Student: A lone tyrosine sits on a strand beside an otherwise helical site on our target, a RelE/StbE family addiction module toxin from Methylopila.

The target: MIVRYTARARDHLRAIGDHIGQDDPIAAGRVLDRIGQAVSRLEAFPLSGRRGRRRGSYELLVPRLPYIVVYRMREDYVDILGVFHAARHPSTRTKP

The starting nanobody, numbered sequentially along its chain: QVQLQESGGGLVQAGGSLRLSCAASGGTVSTLNVGWFRQAPGKEREFVAASLVIIGISYYADSVRGRFTISRDNAKNTVYLEMNSLKPEDTAVYYCAALGNPRSFDFGEGRIDFWGQGTQVTVSS

In silico complex, binder last:
Amino acid sequence: MIVRYTARARDHLRAIGDHIGQDDPIAAGRVLDRIGQAVSRLEAFPLSGRRGRRRGSYELLVPRLPYIVVYRMREDYVDILGVFHAARHPSTRTKP
Amino acid sequence: QVQLQESGGGLVQAGGSLRLSCAASGGTVSTLNVGWFRQAPGKEREFVAASLVIIGISYYADSVRGRFTISRDNAKNTVYLEMNSLKPEDTAVYYCAALGNPRSFDFGEGRIDFWGQGTQVTVSS
């Protein structure tokens, strides 16, 4: 399957890069690299994520980082809808 | 083999502007992640900005955010760094850098596959 980034997902990634880059721009690149690697696996394994809160969406936890990739599958495409910090994402805030 | 050549450096007064160019040969900027680094005399080389082609974003060191803009011209096979509101602290040799794997976004110096020769930017007070 082919991965595509939505404008919103790109905005989220830019904000992540800018936020981390305030103190450590090399670390910003490494974080973006890890997110990109996790997203790349969806080309072969699009069902790796858990079902998301919205109907038809999925959520992939980025290994060893506090980020969640929200995505949707279409015919031949995996659309990346957003990238969120795990502490601020509703599914991680509703732990009983 | 990708080769990078910077140009556009020079002497400019504080508050002024310059646009640096990084022309590529032996490869295509539309498939390269390209970054800019700088090194002031007696200091370590530091990250300035990067353009990530696959995800279509750019990000910047805090010291230059809002003043510098990285952009691409695929037809000219060139990446630019537009520098505005220049300060004496921006005085440095500026280097273009590229990652050979378009899926790699790691600009740690040991991870960079291609470097340019550098172009001097001098900002007078």

How does the binder meet that tyrosine, Y5?

Tutor: Through I55 in CDR2. Nearby, binder I57 and Y59 lie against the target's helices, framework F47 covers target P25 and I26, and CDR3 reaches target R30, L32 and D33. All structures and outcomes here are computed, not measured. Each variant is compared with the baseline, the best design so far.

Student: Take S to T at position 58 in CDR2, with N to D at position 101 and R to G at position 103 in CDR3. S58 grazes target R14, N101 has no stable contact, and R103 forms a salt bridge with target E43.

Tutor: The variant ranks worse. T58 brushes target D18, D101 finds no partner, and G103 merely grazes target D33. Losing the bridge may contribute, but that mutation isn't isolated.

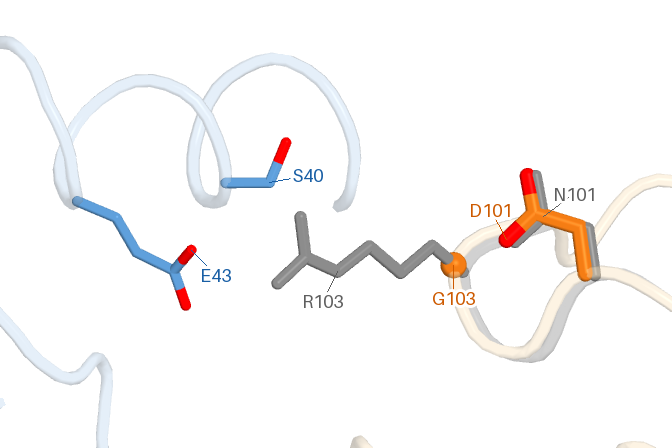
Binder positions 103 (R to G) and 101 (N to D) with target S40 and E43, showing old side chains in gray, new in orange and target residues in blue. Dashes in these pictures mark polar contacts in a single prediction; a bond that most other predictions lack is treated as absent in the text.

Student: What about I to R at position 54 in CDR2 and S to R at position 104 in CDR3? The old residues lightly touch target Y5 and D33, respectively.

Tutor: The modelled interface improves, making this the baseline. R54 pairs with target E43, while R104 pairs with target D33 and packs against Q37. Either charge pairing could offset binder R65 losing its backbone hydrogen bond and packing with target D18.

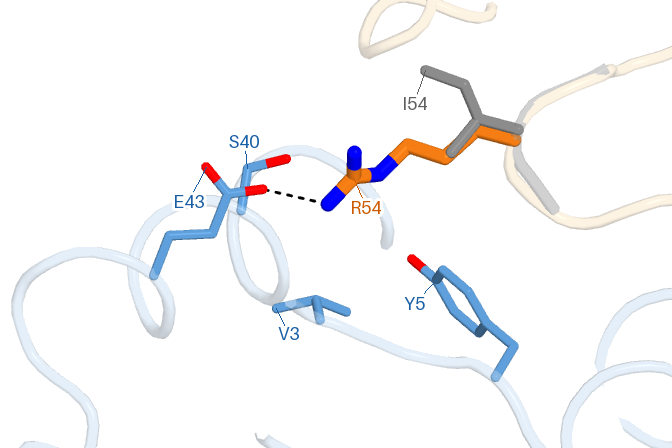
I to R at binder position 54, with target V3, Y5, S40 and E43.

Student: Next are L to F at position 52 and Y to H at position 59, both in CDR2. L52 skims target L32, and Y59 rests on target A28, G29 and L32.

Tutor: This pair is predicted to bind worse. F52 still only skims. H59 hydrogen-bonds to the backbone of target P25 and keeps A28, but loses G29 and L32. Perhaps the smaller ring covers this nonpolar patch less well.

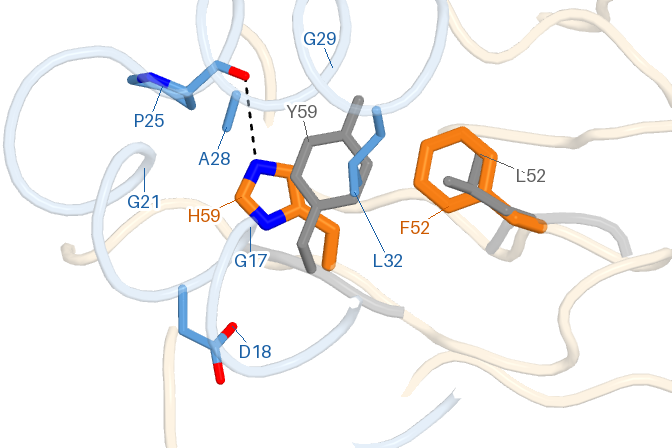
Y to H at binder position 59 and L to F at position 52, with target P25, A28, G29 and L32.

Student: Suppose Y to H at position 59 comes with G to Y at position 56 and G to F at position 108. Y59 sits as before, G56 grazes target R10 and R14, and G108, in CDR3, grazes target I26.

Tutor: The interface deteriorates sharply in the model, with no reliable placement of the binder. Large rings replacing glycines could crowd the site or strain the loops.

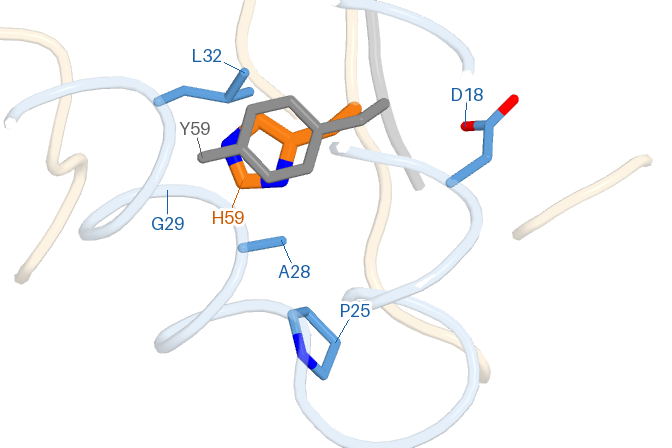
Y to H at binder position 59, with target P25, A28, G29 and L32.

Student: And G to S at position 108 alone, at that light contact with target I26?

Tutor: It is predicted to be beneficial and joins the baseline. S108 brushes target I26 and R30. Such faint contacts explain little, though serine may restrain the loop while adding little bulk.

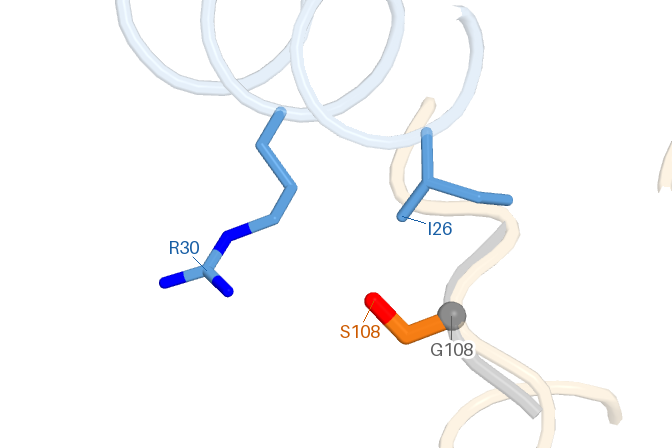
G to S at binder position 108, with target I26 and R30.

Student: Now I to E at position 55 and S to Q at position 108. I55 packs against target Y5 and L13 and makes a backbone hydrogen bond to R10; S108 has those faint contacts.

Tutor: That ranks far worse, and the binder's position becomes uncertain. A carboxylate probably suits this nonpolar patch poorly, although the longer glutamine could also interfere.

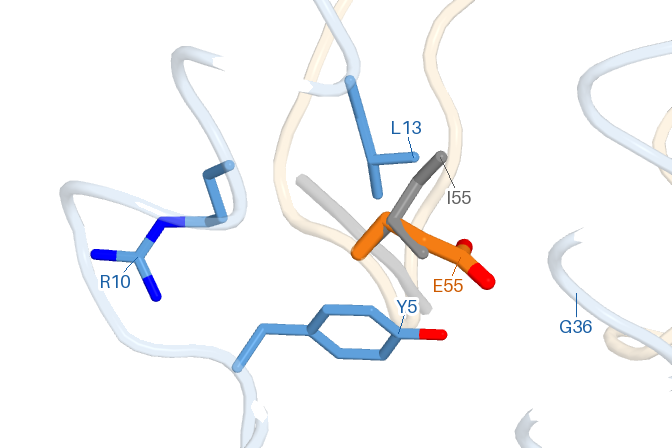
I to E at binder position 55, with target Y5, R10 and L13.

Student: How about R to E at position 111, a CDR3 residue with no persistent target contact?

Tutor: The prediction is neutral, so the baseline stays. E111 has no partner either, which may be why reversing the charge matters little. Elsewhere, binder R65 gains a hydrogen bond to the backbone of target G21.

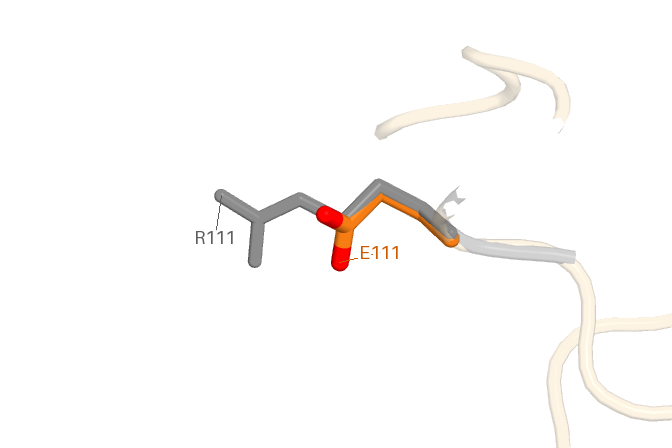
R to E at binder position 111, with no target residue close enough to draw.

Student: What happens with R to I at position 54, where the arginine pairs with target E43?

Tutor: It ranks about the same, and R54 stays. I54 packs against target Y5, perhaps compensating for the bridge. This suggests that R104 supplied the earlier gain.

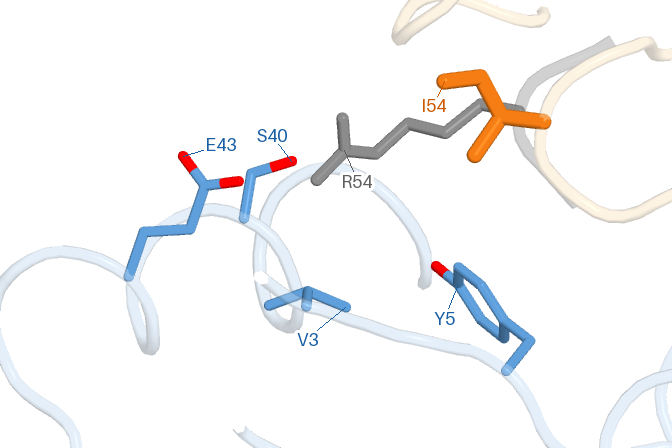
R to I at binder position 54, with target Y5 and E43.

Student: Consider R to K at position 103 and F to G at position 107. R103 pairs with target E43, and F107 just reaches target I26.

Tutor: The variant is predicted to bind much worse, and the binder shifts. K103 has no lasting contact, G107 grazes target R30, and binder R54 moves from target E43 to D33. Binder F47 also leaves target I26. Lysine may not reproduce arginine's geometry, or glycine may loosen CDR3.

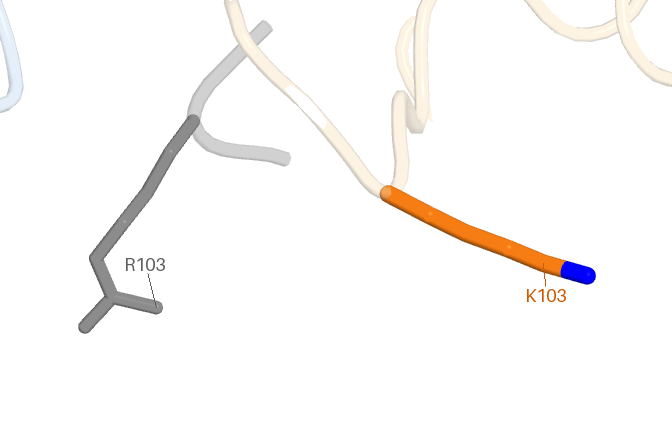
R to K at binder position 103, with the old binder laid onto the new pose and no target residue close enough to draw.

Student: Then L to F at position 32 in CDR1, R to W at position 54 and I to D at position 57. Binder L32 has no steady contact, R54 pairs with target E43, and I57 packs against target R10, L13 and R14.

Tutor: The modelled interface improves, and all three enter the baseline. W54 spreads over target Y5, R10 and L13, where a broad ring can cover nonpolar surface. D57 lies against target R14, though near the like-charged D18, and F32 finds no partner. Binder I55 moves from target Y5 toward R14. Tryptophan's packing is a plausible reason, but this variant can't apportion credit.

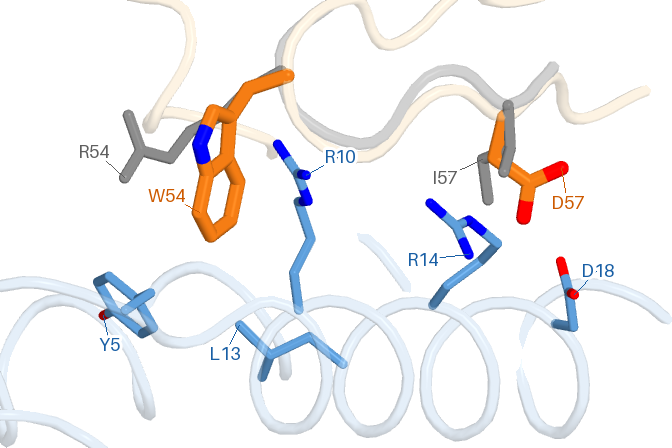
R to W at binder position 54 and I to D at position 57, with target Y5, R10, L13, R14 and D18, the old binder laid onto the new pose.

Student: What of T to N at position 31, D to G at position 106 and R to E at position 111? Only D106 has steady contacts, against target R30 and the like-charged D33.

Tutor: Together they are predicted to be strongly deleterious, leaving no dependable pose. Since E111 was neutral earlier and position 31 lacks contacts, I suspect the loss of aspartate beside target R30.

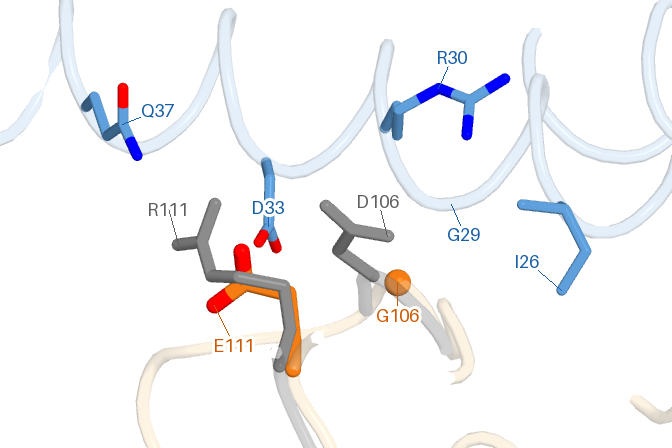
D to G at binder position 106 and R to E at position 111, with target R30 and D33, the variant laid onto the earlier pose.

Student: Take D to I at position 57, F to L at position 105 and D to L at position 106. The aspartates sit as described. F105 packs against target G29, L32 and D33, with a backbone hydrogen bond to D33.

Tutor: The ranking falls steeply, and the model cannot place the binder confidently. Removing a flat ring and two negative charges near target arginines could spoil both shape and charge matching.

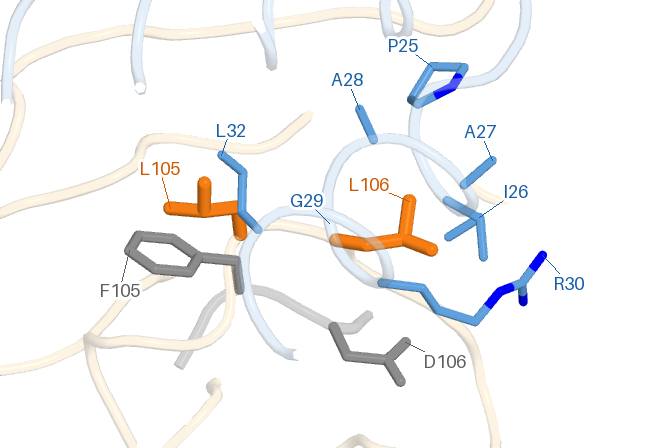
D to L at binder position 106 and F to L at position 105, with target G29, R30 and L32, the variant laid onto the earlier pose.

Student: Next, W to R at position 54, N to D at position 101 and F to N at position 105. W54 covers target Y5, R10 and L13, N101 has no partner, and F105 lies over target G29, L32 and D33.

Tutor: Predicted binding is much worse. R54 pairs with target E43, and D101 stays unengaged. N105 hydrogen-bonds to target L32 and D33 through backbone atoms but loses G29. Binder D106 gains a salt bridge with target R30, yet these polar contacts apparently can't replace the aromatic packing.

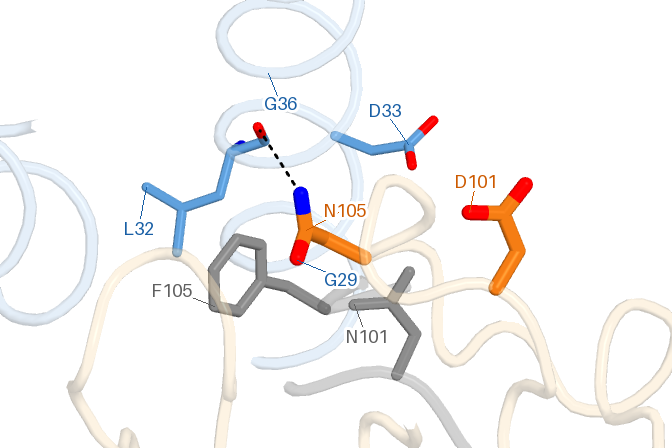
F to N at binder position 105 and N to D at position 101, with target G29, L32 and D33.

Student: And W to R at position 54 by itself, from that same patch around target Y5?

Tutor: It ranks far worse, with no trustworthy pose. This isolates tryptophan's importance in the current baseline. Arginine served earlier, alongside binder L32 and I57, so the ring may now supply packing that I57 once provided.

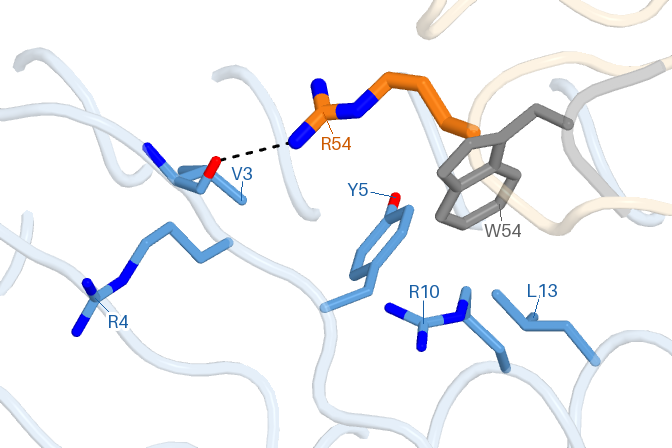
W to R at binder position 54, with target Y5, R10 and L13.

Student: What about Y to S at position 59, F to K at position 105 and D to R at position 106? Y59 now rests on target G17, P25 and A28; the others lie along the target helix from G29 to D33.

Tutor: The modelled interface deteriorates badly, and no convincing pose emerges. Two rings disappear and positive charges arrive near target R30; either could be responsible.

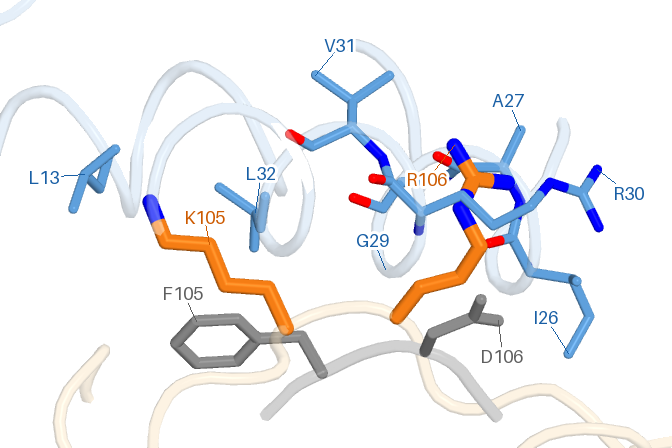
F to K at binder position 105 and D to R at position 106, with target G29, R30 and L32, the variant laid onto the earlier pose.

Student: Suppose we pair D to I at position 57 with F to N at position 105. D57 touches target R14, and F105 covers target G29, L32 and D33.

Tutor: That ranks worse. I57 packs against target R14, G17 and D18. N105 keeps target G29 and L32 and hydrogen-bonds to D33, while binder D106 loses its packing on D33. The smaller amide may cover the helix less well, or the charge beside R14 may be missed.

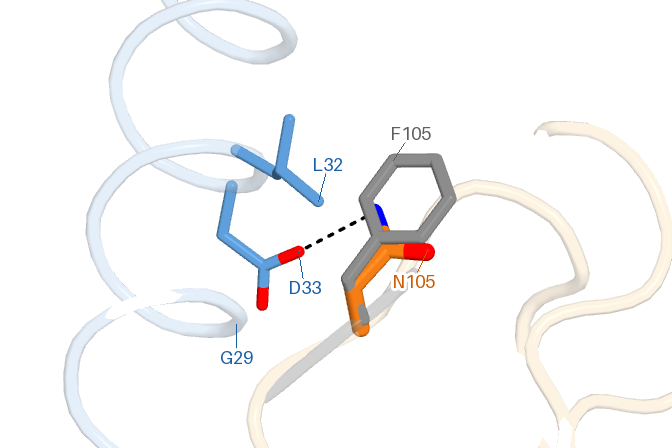
F to N at binder position 105, with target G29, L32 and D33.

Student: And G to D at position 56, which grazes target R14?

Tutor: The ranking is essentially unchanged, so G56 stays. D56 also just grazes target R14, forming no salt bridge, and binder I55 loses contact with target L13. Opposite charges nearby seem insufficient by themselves.

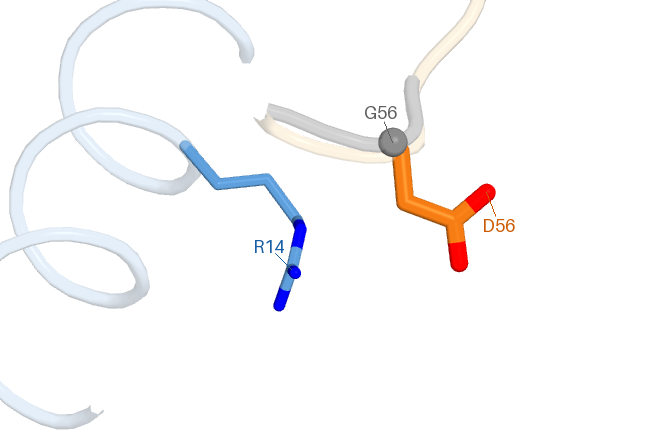
G to D at binder position 56, with target R14.

Student: Which design is best overall?

Tutor: The one carrying F32, W54, D57, R104 and S108. It ranks far better than the start, with a confidently predicted interface: QVQLQESGGGLVQAGGSLRLSCAASGGTVSTFNVGWFRQAPGKEREFVAASLVWIGDSYYADSVRGRFTISRDNAKNTVYLEMNSLKPEDTAVYYCAALGNPRRFDFSEGRIDFWGQGTQVTVSS

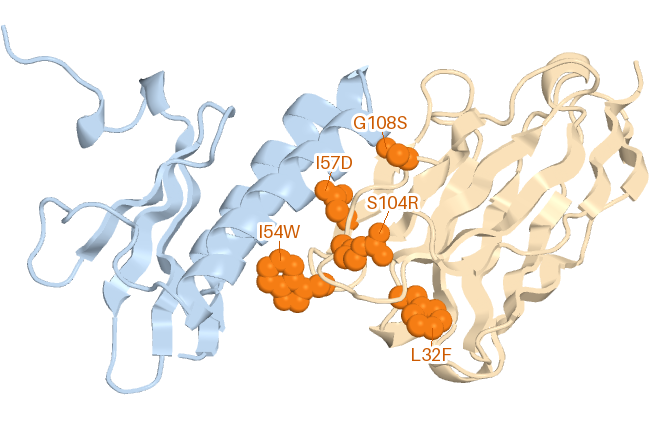
The final complex, with the target pale blue, the binder pale orange and side chains that differ from the start as orange spheres.

Student: So what does this target want from a binder?

Tutor: The predictions favor broad packing with selected polar contacts. The clearest case is tryptophan at binder position 54, over target Y5, R10 and L13. Beside it, nonpolar I55 covers target L13 and R14. Aromatic F47 covers target P25 and I26, Y59 covers G17, P25 and A28, and F105 covers G29, L32 and D33, though none of these was mutated alone.

Near target R30, the predictions favor a small serine at binder position 108, which hydrogen-bonds to it in the final model, and keeping D106. They also support retaining binder R103, now against target Y5, and R104, although its salt bridge is not evident in the final model. The separate contributions of binder F32 and D57 remain unresolved.

Avoid arginine in place of W54 in this design. More tentatively, since these mutations came in groups, avoid charge at binder position 55, bulk at 108, removing the acid at 106, and giving up the rings at 59 and 105.